Student: How can a small helical protein grip a surface that mixes greasy side chains with charged ones, and helices with loops? Burying hydrocarbon pays, but burying an unpaired charge costs. Our target is an ArsR family DNA-binding transcriptional regulator from Pseudomonadota.

Target: MEMKTAARALTAIGNESRLLVYRMLIEAGPAGLAAGKLAELAGMPPSSLSFHLKELVHADLLESRQEGRFVIYAAKYQTMTDLIGFLTDNCCGGNPCMPVAEQCCNTQSAPRA

Starting minibinder: SPLSEEGIRVVGKVLKNPDVREEALDKFKKRLAEVIGDEEELKTLVEIAKGLFEIMEIMLKKS

Predicted starting complex, target first:
């Protein structure tokens, strides 16, 4: 993942309401949620939610699909996986994270020495 | 190749250690400082990155 792409993703979820929405969709899993149910669970006006969903889709953090008359939103787990990889990429002096993360993070195969 | 699902689980287990997590965030802050000159914006993005480690834990439960 490029620096610009990572910065855009972080900026998109750097809003309290968008972070809340994103967390709810991660918790829902790959099945996702309809926008109406998501607005209800978040306690958010539908118009406000629609704006946040658009921002998150534009940043590639969410995807949408049609199921009958409903639009279903789901978290793109691959984007978050790539973002975590980016966040940990320079953990050990610029080496790739995986499997280097263990080396960077004190090379622990067990929790404690 | 990019991070696998198993690779994410390994990273998640390691980053549950607060000292390791803080070191990862410090290195991330240093990388962002190369492209972001505004100190307050940099602090904000680091705080967001802290929240992402919590999201990673949730994601691993669902995978």
């Amino acid at each position: 993942m490029e620096m610009k792409t990572a910065a855009r993703a972080l900026t998109a979820i750097g809003n309290e309401s968008r972070l809340l929405v994103y967390r709810m969709l991660i918790e829902a899993g790959p099945a996702g949620l309809a926008a109406g149910k998501l607005a209800e669970l978040a306690g958010m006006p539908p118009s406000s939610l629609s704006f946040h969903l658009k921002e998150l889709v534009h940043a590639d953090l969410l995807e949408s699909r049609q199921e009958g008359r409903f639009v279903i939103y789901a978290a793109k787990y691959q984007t978050m996986t790539d973002l975590i990889g980016f966040l940990t990429d320079n953990c050990c002096g610029g080496n790739p994270c995986m499997p280097v993360a263990e080396q960077c993070c004190n090379t622990q195969s067990a929790p404690r020495a | 190749s990019p991070l696998s699902e198993e690779g994410i689980r390994v990273v998640g287990k390691v980053l549950k250690n607060p000292d390791v997590r803080e070191e990862a965030l410090d290195k991330f802050k240093k990388r962002l400082a190369e492209v972001i000159g505004d100190e307050e914006e940099l602090k904000t993005l680091v705080e967001i990155a802290k929240g992402l480690f919590e999201i990673m834990e949730i994601m691993l439960k669902k995978s």

Tutor: Every structure and outcome here comes from prediction, not measurement. Each step makes several swaps in the incumbent, the best binder so far. We begin with a design that has no reliable placement on the target.

Student: What does K27Y+I48Q+M59Q do?

Tutor: Computed binding goes down. The binder's third helix trades greasy side chains for amides, perhaps losing useful surface, but neither version docks reliably.

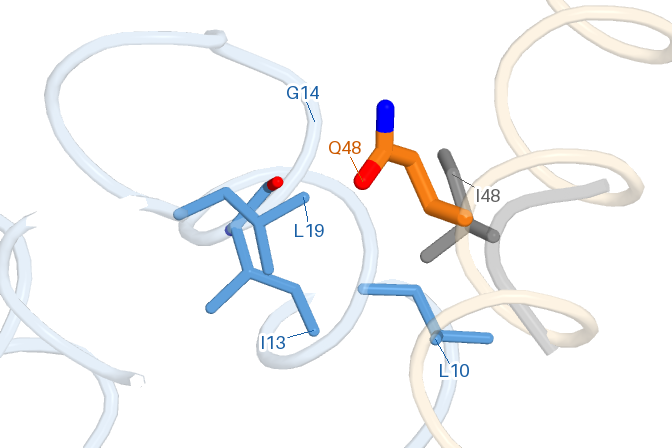
I48Q near target Leu10, Ile13, Gly14 and Leu19, with the old side chain gray, the new one orange and the target's residues blue. In every panel, a dashed line is a polar contact in that particular model; some don't hold up in repeat predictions, and the text doesn't count them.

Student: And V10R+R31H+F53Y?

Tutor: It is a poorer predicted binder. The first helix gains an arginine and the second loses one, with no trustworthy contacts to explain the drop.

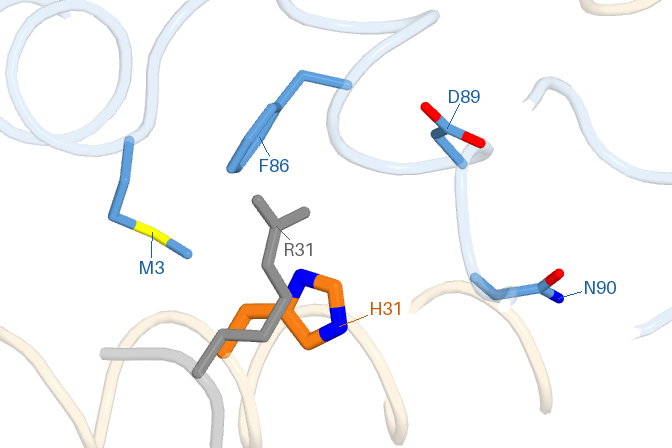
R31H beside target Met3, Phe86, Asp89 and Asn90.

Student: What about R31V+V35W+L52N?

Tutor: That is computed to be unfavorable. Asparagine suits a helix less than leucine does, and tryptophan needs room, though the placement remains too uncertain to blame either.

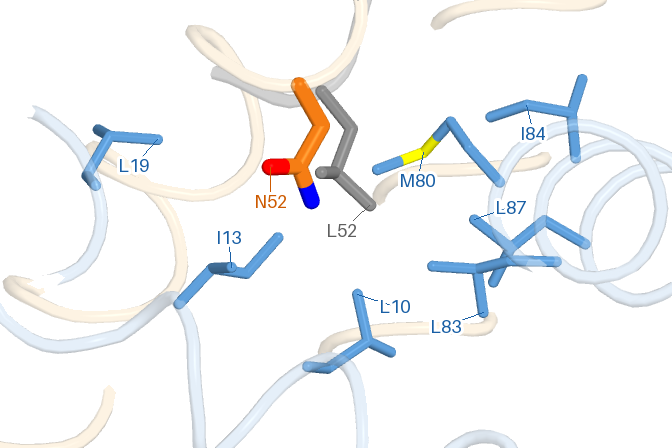
L52N with target Leu10, Ile13, Met80 and Leu87.

Student: V14K+I48L+I55V?

Tutor: It is predicted to be neutral. The third helix stays aliphatic, the first gains a charge, and no definite interface appears. The starting design stays.

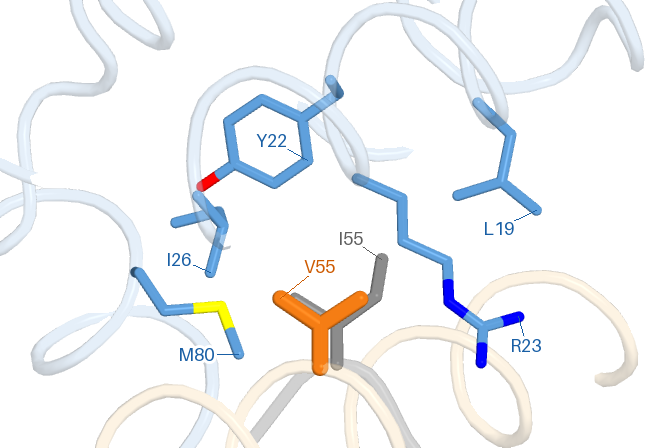
I55V near target Leu19, Tyr22, Arg23 and Ile26.

Student: How does L3R+I8R+L52R fare?

Tutor: It is predicted to weaken binding. Arginines replace hydrocarbon in the opening loop and the first and third helices. Burying them would be costly, but their surroundings are unresolved.

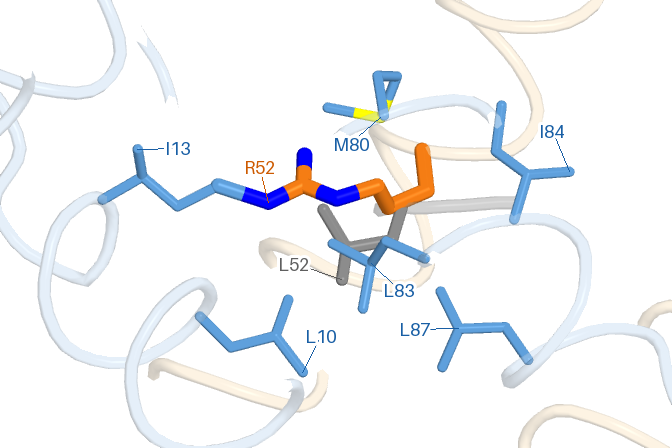
L52R with target Leu10, Ile13, Ile84 and Leu87.

Student: Then L3S+K27L+R31T?

Tutor: Computed binding falls. The opening loop becomes more polar and the second helix loses positive charge, still without a convincing fit.

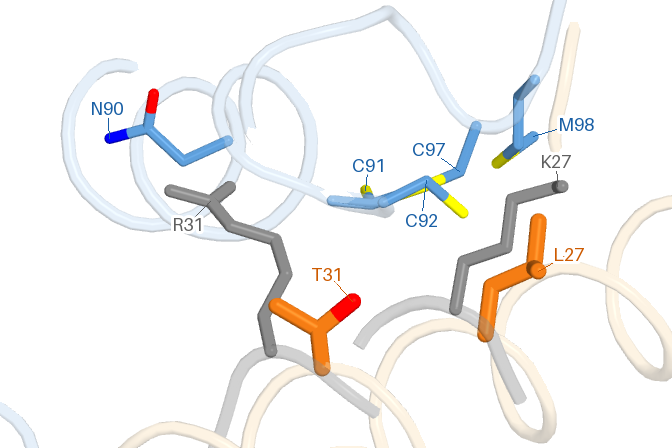
R31T and K27L near target Asn90, Cys97 and Met98, with the old binder overlaid on the new pose.

Student: What comes of K27T+F28L+I48V?

Tutor: Predicted binding is about unchanged. All these side chains shrink, the docking stays uncertain, and the incumbent stands.

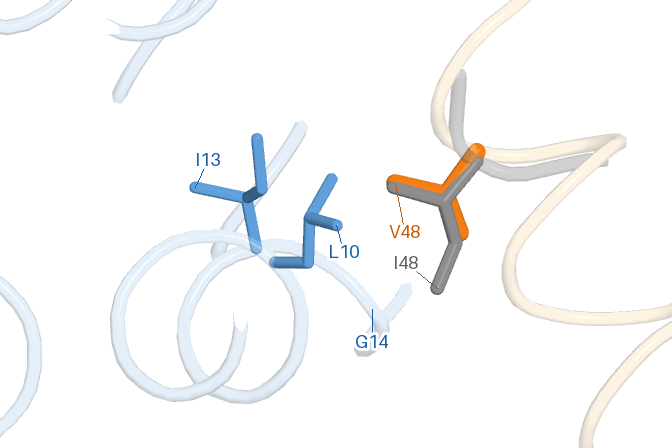
I48V beside target Leu10, Ile13 and Gly14.

Student: P2D+L15R+I55G?

Tutor: The set is predicted to be deleterious. Glycine can loosen a helix and the other swaps add charges, but there are no dependable contacts to test either explanation.

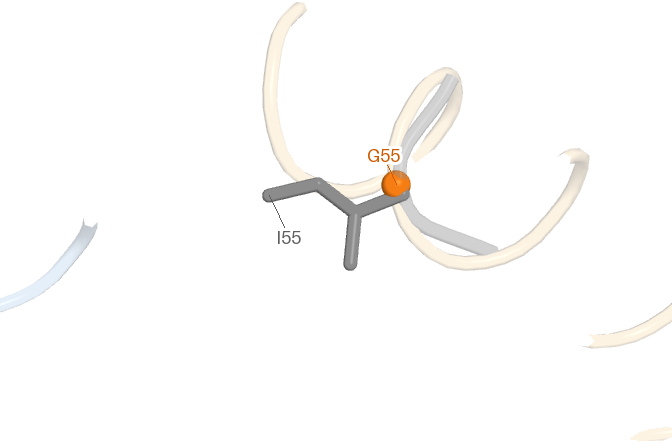
I55G, with the old binder overlaid on the new pose and no target residue close enough to draw.

Student: And V11A+L45Q+F53L?

Tutor: This makes a poorer predicted binder. Each swap removes nonpolar bulk from the first or third helix; whether fold or interface suffers is unclear.

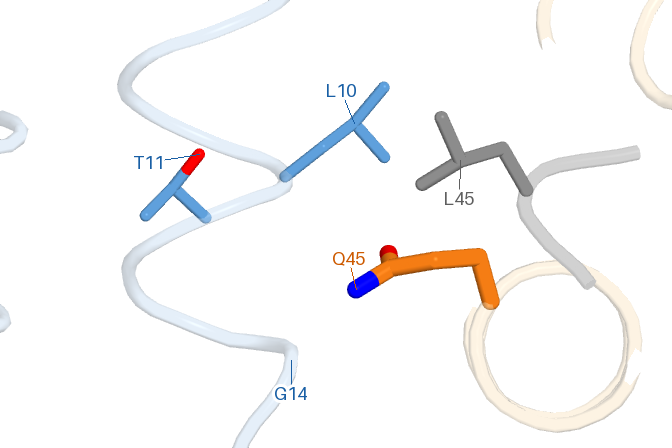
L45Q near target Leu10, Thr11 and Gly14.

Student: What happens with V14F+V35W+A49I?

Tutor: Computed binding drops. Every helix gains hydrophobic bulk, yet the binder finds no clear seat, so extra grease is apparently not enough.

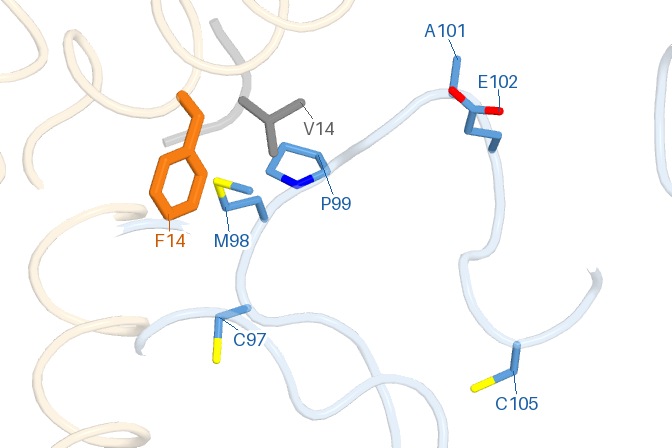
V14F near target Cys97, Met98 and Pro99.

Student: V10I+A49G+L52E?

Tutor: It is computed to be unfavorable. A glycine and a glutamate may unsettle the third helix, though no firm pose supports that guess.

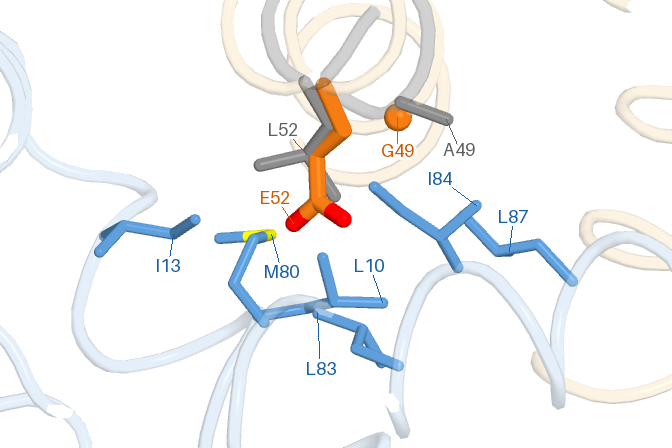
L52E and A49G with target Leu10, Ile13, Met80 and Leu87.

Student: What about L3F+K27R+K50P?

Tutor: It is a better predicted binder and becomes the incumbent. A credible pose emerges. Phe3, in the binder's opening loop, lies against target Thr81 and Gly85, where the lack of a glycine side chain may leave room for a ring. Binder Arg27, in the second helix, grazes target Cys97 and Cys105. Binder Pro50, in the third, makes no lasting contact, though proline could reshape that helix. No swap can take sole credit.

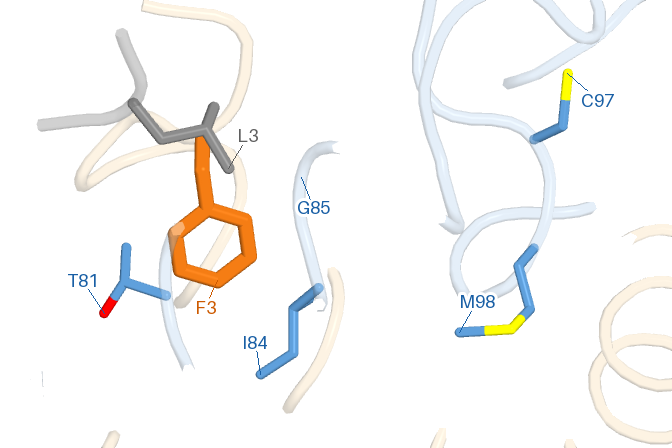
L3F beside target Thr81, Ile84 and Gly85.

Student: From there, F3H+R27E+I55Q?

Tutor: Computed binding goes down sharply, and the pose becomes unreliable. Binder Ile55 rests on target Leu19, Tyr22 and Arg23 in the incumbent, and glutamine plausibly suits that largely greasy patch poorly. But the binder's position 3 also turns more polar and its position 27 reverses charge.

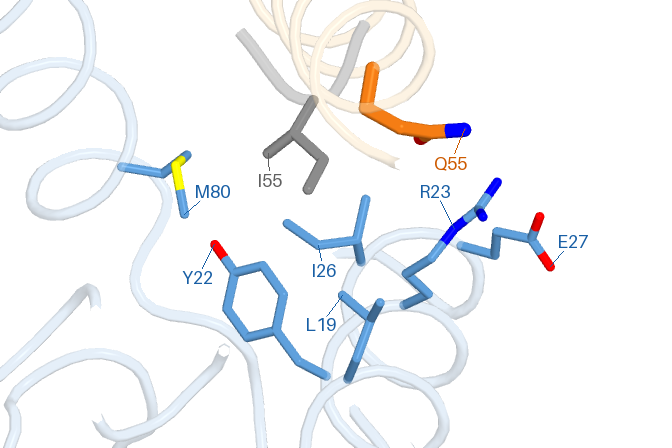
I55Q near target Leu19, Tyr22, Arg23 and Ile26.

Student: And F3I+V11Q+F28Y?

Tutor: It is predicted to weaken binding, again leaving no settled pose. Besides removing the ring by target Gly85, it puts polar groups where binder Val11 meets target Pro99 and binder Phe28 meets target Leu87 and Met98. Those partners offer little to an amide or hydroxyl, which may contribute.

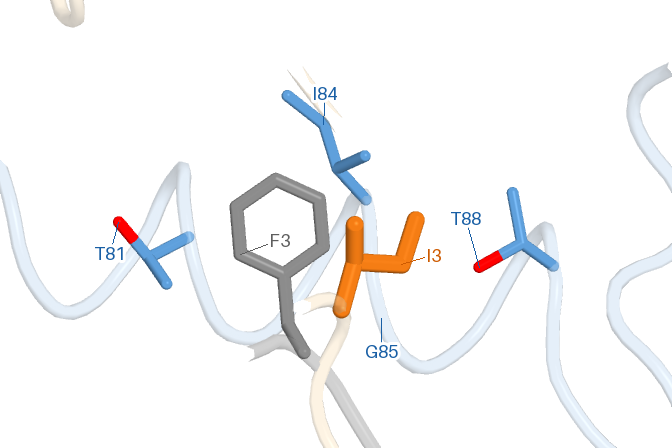
F3I beside target Thr81, Ile84, Gly85 and Thr88.

Student: How about P2I+V20L+K62L?

Tutor: This is a much better predicted binder, and the new incumbent. The pose shifts. The binder's position 2 leaves target Gly85 for Tyr77. At the end of the binder's third helix, Leu62 keeps the lysine's contact with that tyrosine but gives up target Glu27, including a backbone hydrogen bond. Binder Leu20, in the second helix, reaches target Val100, whereas valine had no steady partner.

The binder's first helix also settles onto a target loop, with Val10 and Val14 against target Met98, and Lys13 against target Val100. Binder Val35 loses target Ala6 and Leu10, and binder Leu52 loses target Ile13. The new nonpolar contacts seem to outweigh the losses, though the swaps cannot be separated.

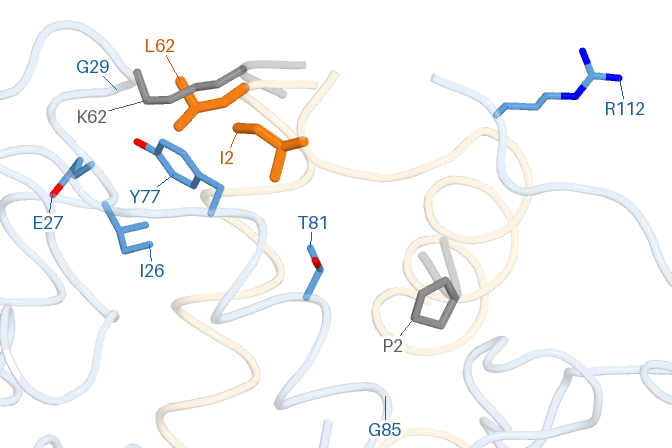
K62L and P2I with target Ile26, Glu27, Tyr77 and Gly85.

Student: What does E6A+L32F+L52V do?

Tutor: It is predicted to be strongly deleterious. Binder Phe32, in the second helix, keeps leucine's partners, target Leu10 and Leu87, and adds Ala6, Ala7 and Phe86. Binder Ala6 loses glutamate's faint contacts, and binder Val52, like leucine, only brushes the target. The pose moves, and the first helix lets go of target Met98 and Val100. Perhaps the larger ring gains locally while displacing the binder.

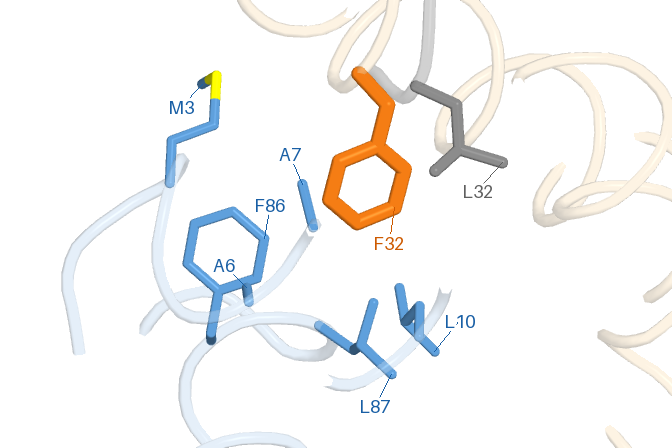
L32F near target Ala6, Ala7, Leu10, Phe86 and Leu87, with the old binder overlaid on the new pose.

Student: K13R+A24I+I48T?

Tutor: Computed binding falls steeply. Binder Arg13 leaves target Val100 and only skims Cys105 and Asn106. Binder Ala24 fits against target Pro99, but isoleucine there merely grazes target Leu87 and Thr88, so it may be too bulky. Binder Thr48 keeps target Gly14 but loses Leu19. The shifted binder gains contacts with target Met3, Leu10 and Thr11 while losing Met98.

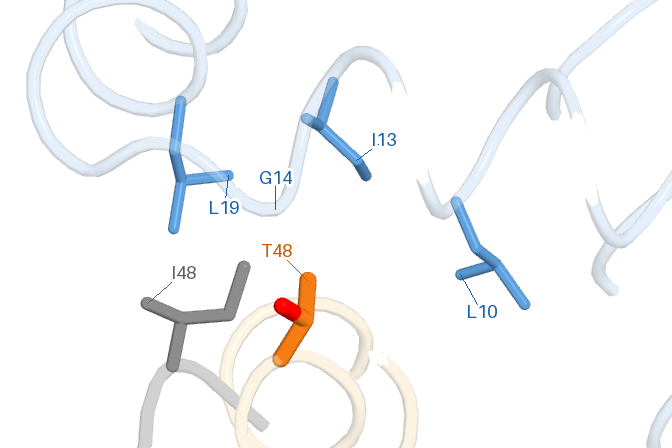
I48T with target Leu10, Ile13, Gly14 and Leu19.

Student: And E6Q+E54V+I55L?

Tutor: That is computed to be highly unfavorable, with no dependable pose left. Valine cannot make binder Glu54's salt bridge to target Arg23, and leucine changes the shape that binder Ile55 presents to target Tyr22, Ile26 and Met80. Either could matter, and the swap at the binder's lightly engaged Glu6 cannot be excluded.

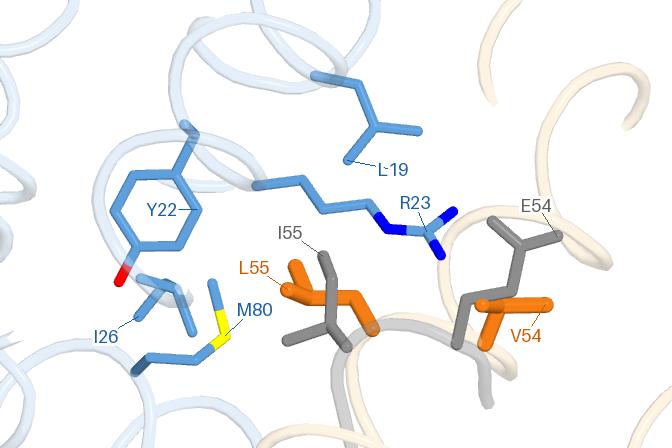
I55L and E54V near target Tyr22, Arg23, Ile26 and Met80.

Student: What about E6R+E23A+E54D?

Tutor: It is a far poorer predicted binder. Binder Asp54 retains the bridge to target Arg23, so the bridge alone is insufficient. Binder Arg6 just skims target Asn95, and binder Ala23 loses glutamate's contact with target Pro99. Binder Val10, Lys13 and Ala24 also release that target loop, which new contacts with target Ile13 and Leu19 apparently cannot offset.

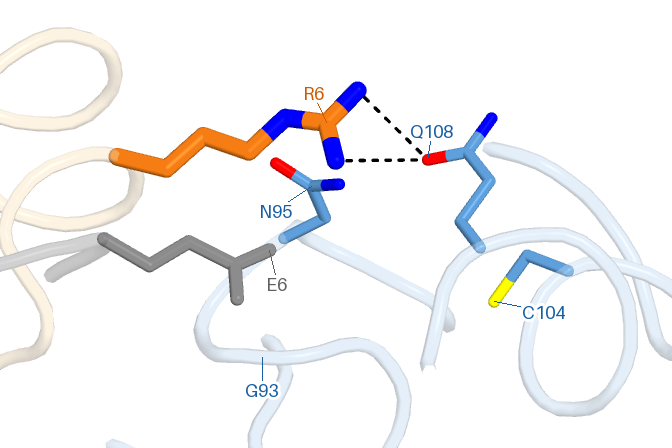
E6R near target Gly93, Asn95, Cys104 and Gln108.

Student: Which design comes out best overall?

Tutor: The one carrying L3F+K27R+K50P and P2I+V20L+K62L. It is a far better predicted binder than the start, with a confidently modelled interface.

Final design: SIFSEEGIRVVGKVLKNPDLREEALDRFKKRLAEVIGDEEELKTLVEIAPGLFEIMEIMLKLS

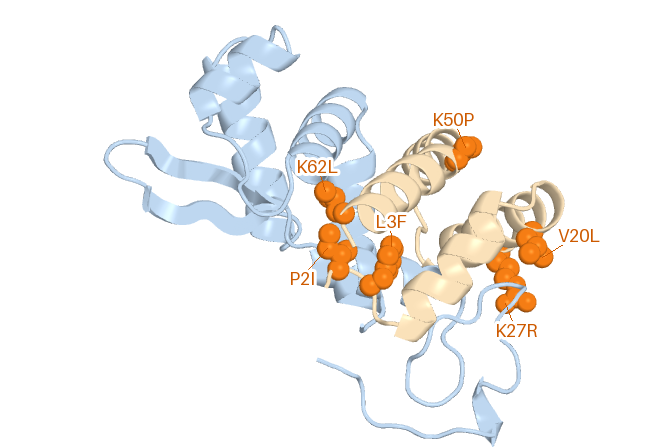
The final complex, target pale blue and binder pale orange, with side chains that differ from the start as orange spheres.

Student: So what does this target want from a binder?

Tutor: The predictions favor broad nonpolar contact with its helices and its Met98 to Val100 loop together. On the binder, aliphatic Ile2, Met59 and Leu62 gather around target Tyr77, and aromatic Phe3 meets target Thr81. Binder Ile55 covers target Tyr22, Ile26 and Met80, while binder Phe28, Leu32, Val35, Leu45 and Ile48 span the surface around target Leu10, Gly14, Phe86 and Leu87. The loop is met by the binder's Val10, Val14, Leu20 and small Ala24, along with Lys13 and Glu23.

Polar groups are favored where they have partners: binder Glu54 with target Arg23, binder Glu41 with target Thr11, and binder Arg27 and Arg31 with the backbone of target Cys97 and Phe86, respectively.

Since swaps come in groups, the warnings are tentative. The predictions argue against polar replacements at the binder's hydrophobic contacts, extra bulk at its positions 24 and 32, and any local gain that costs the hold on the target's loop.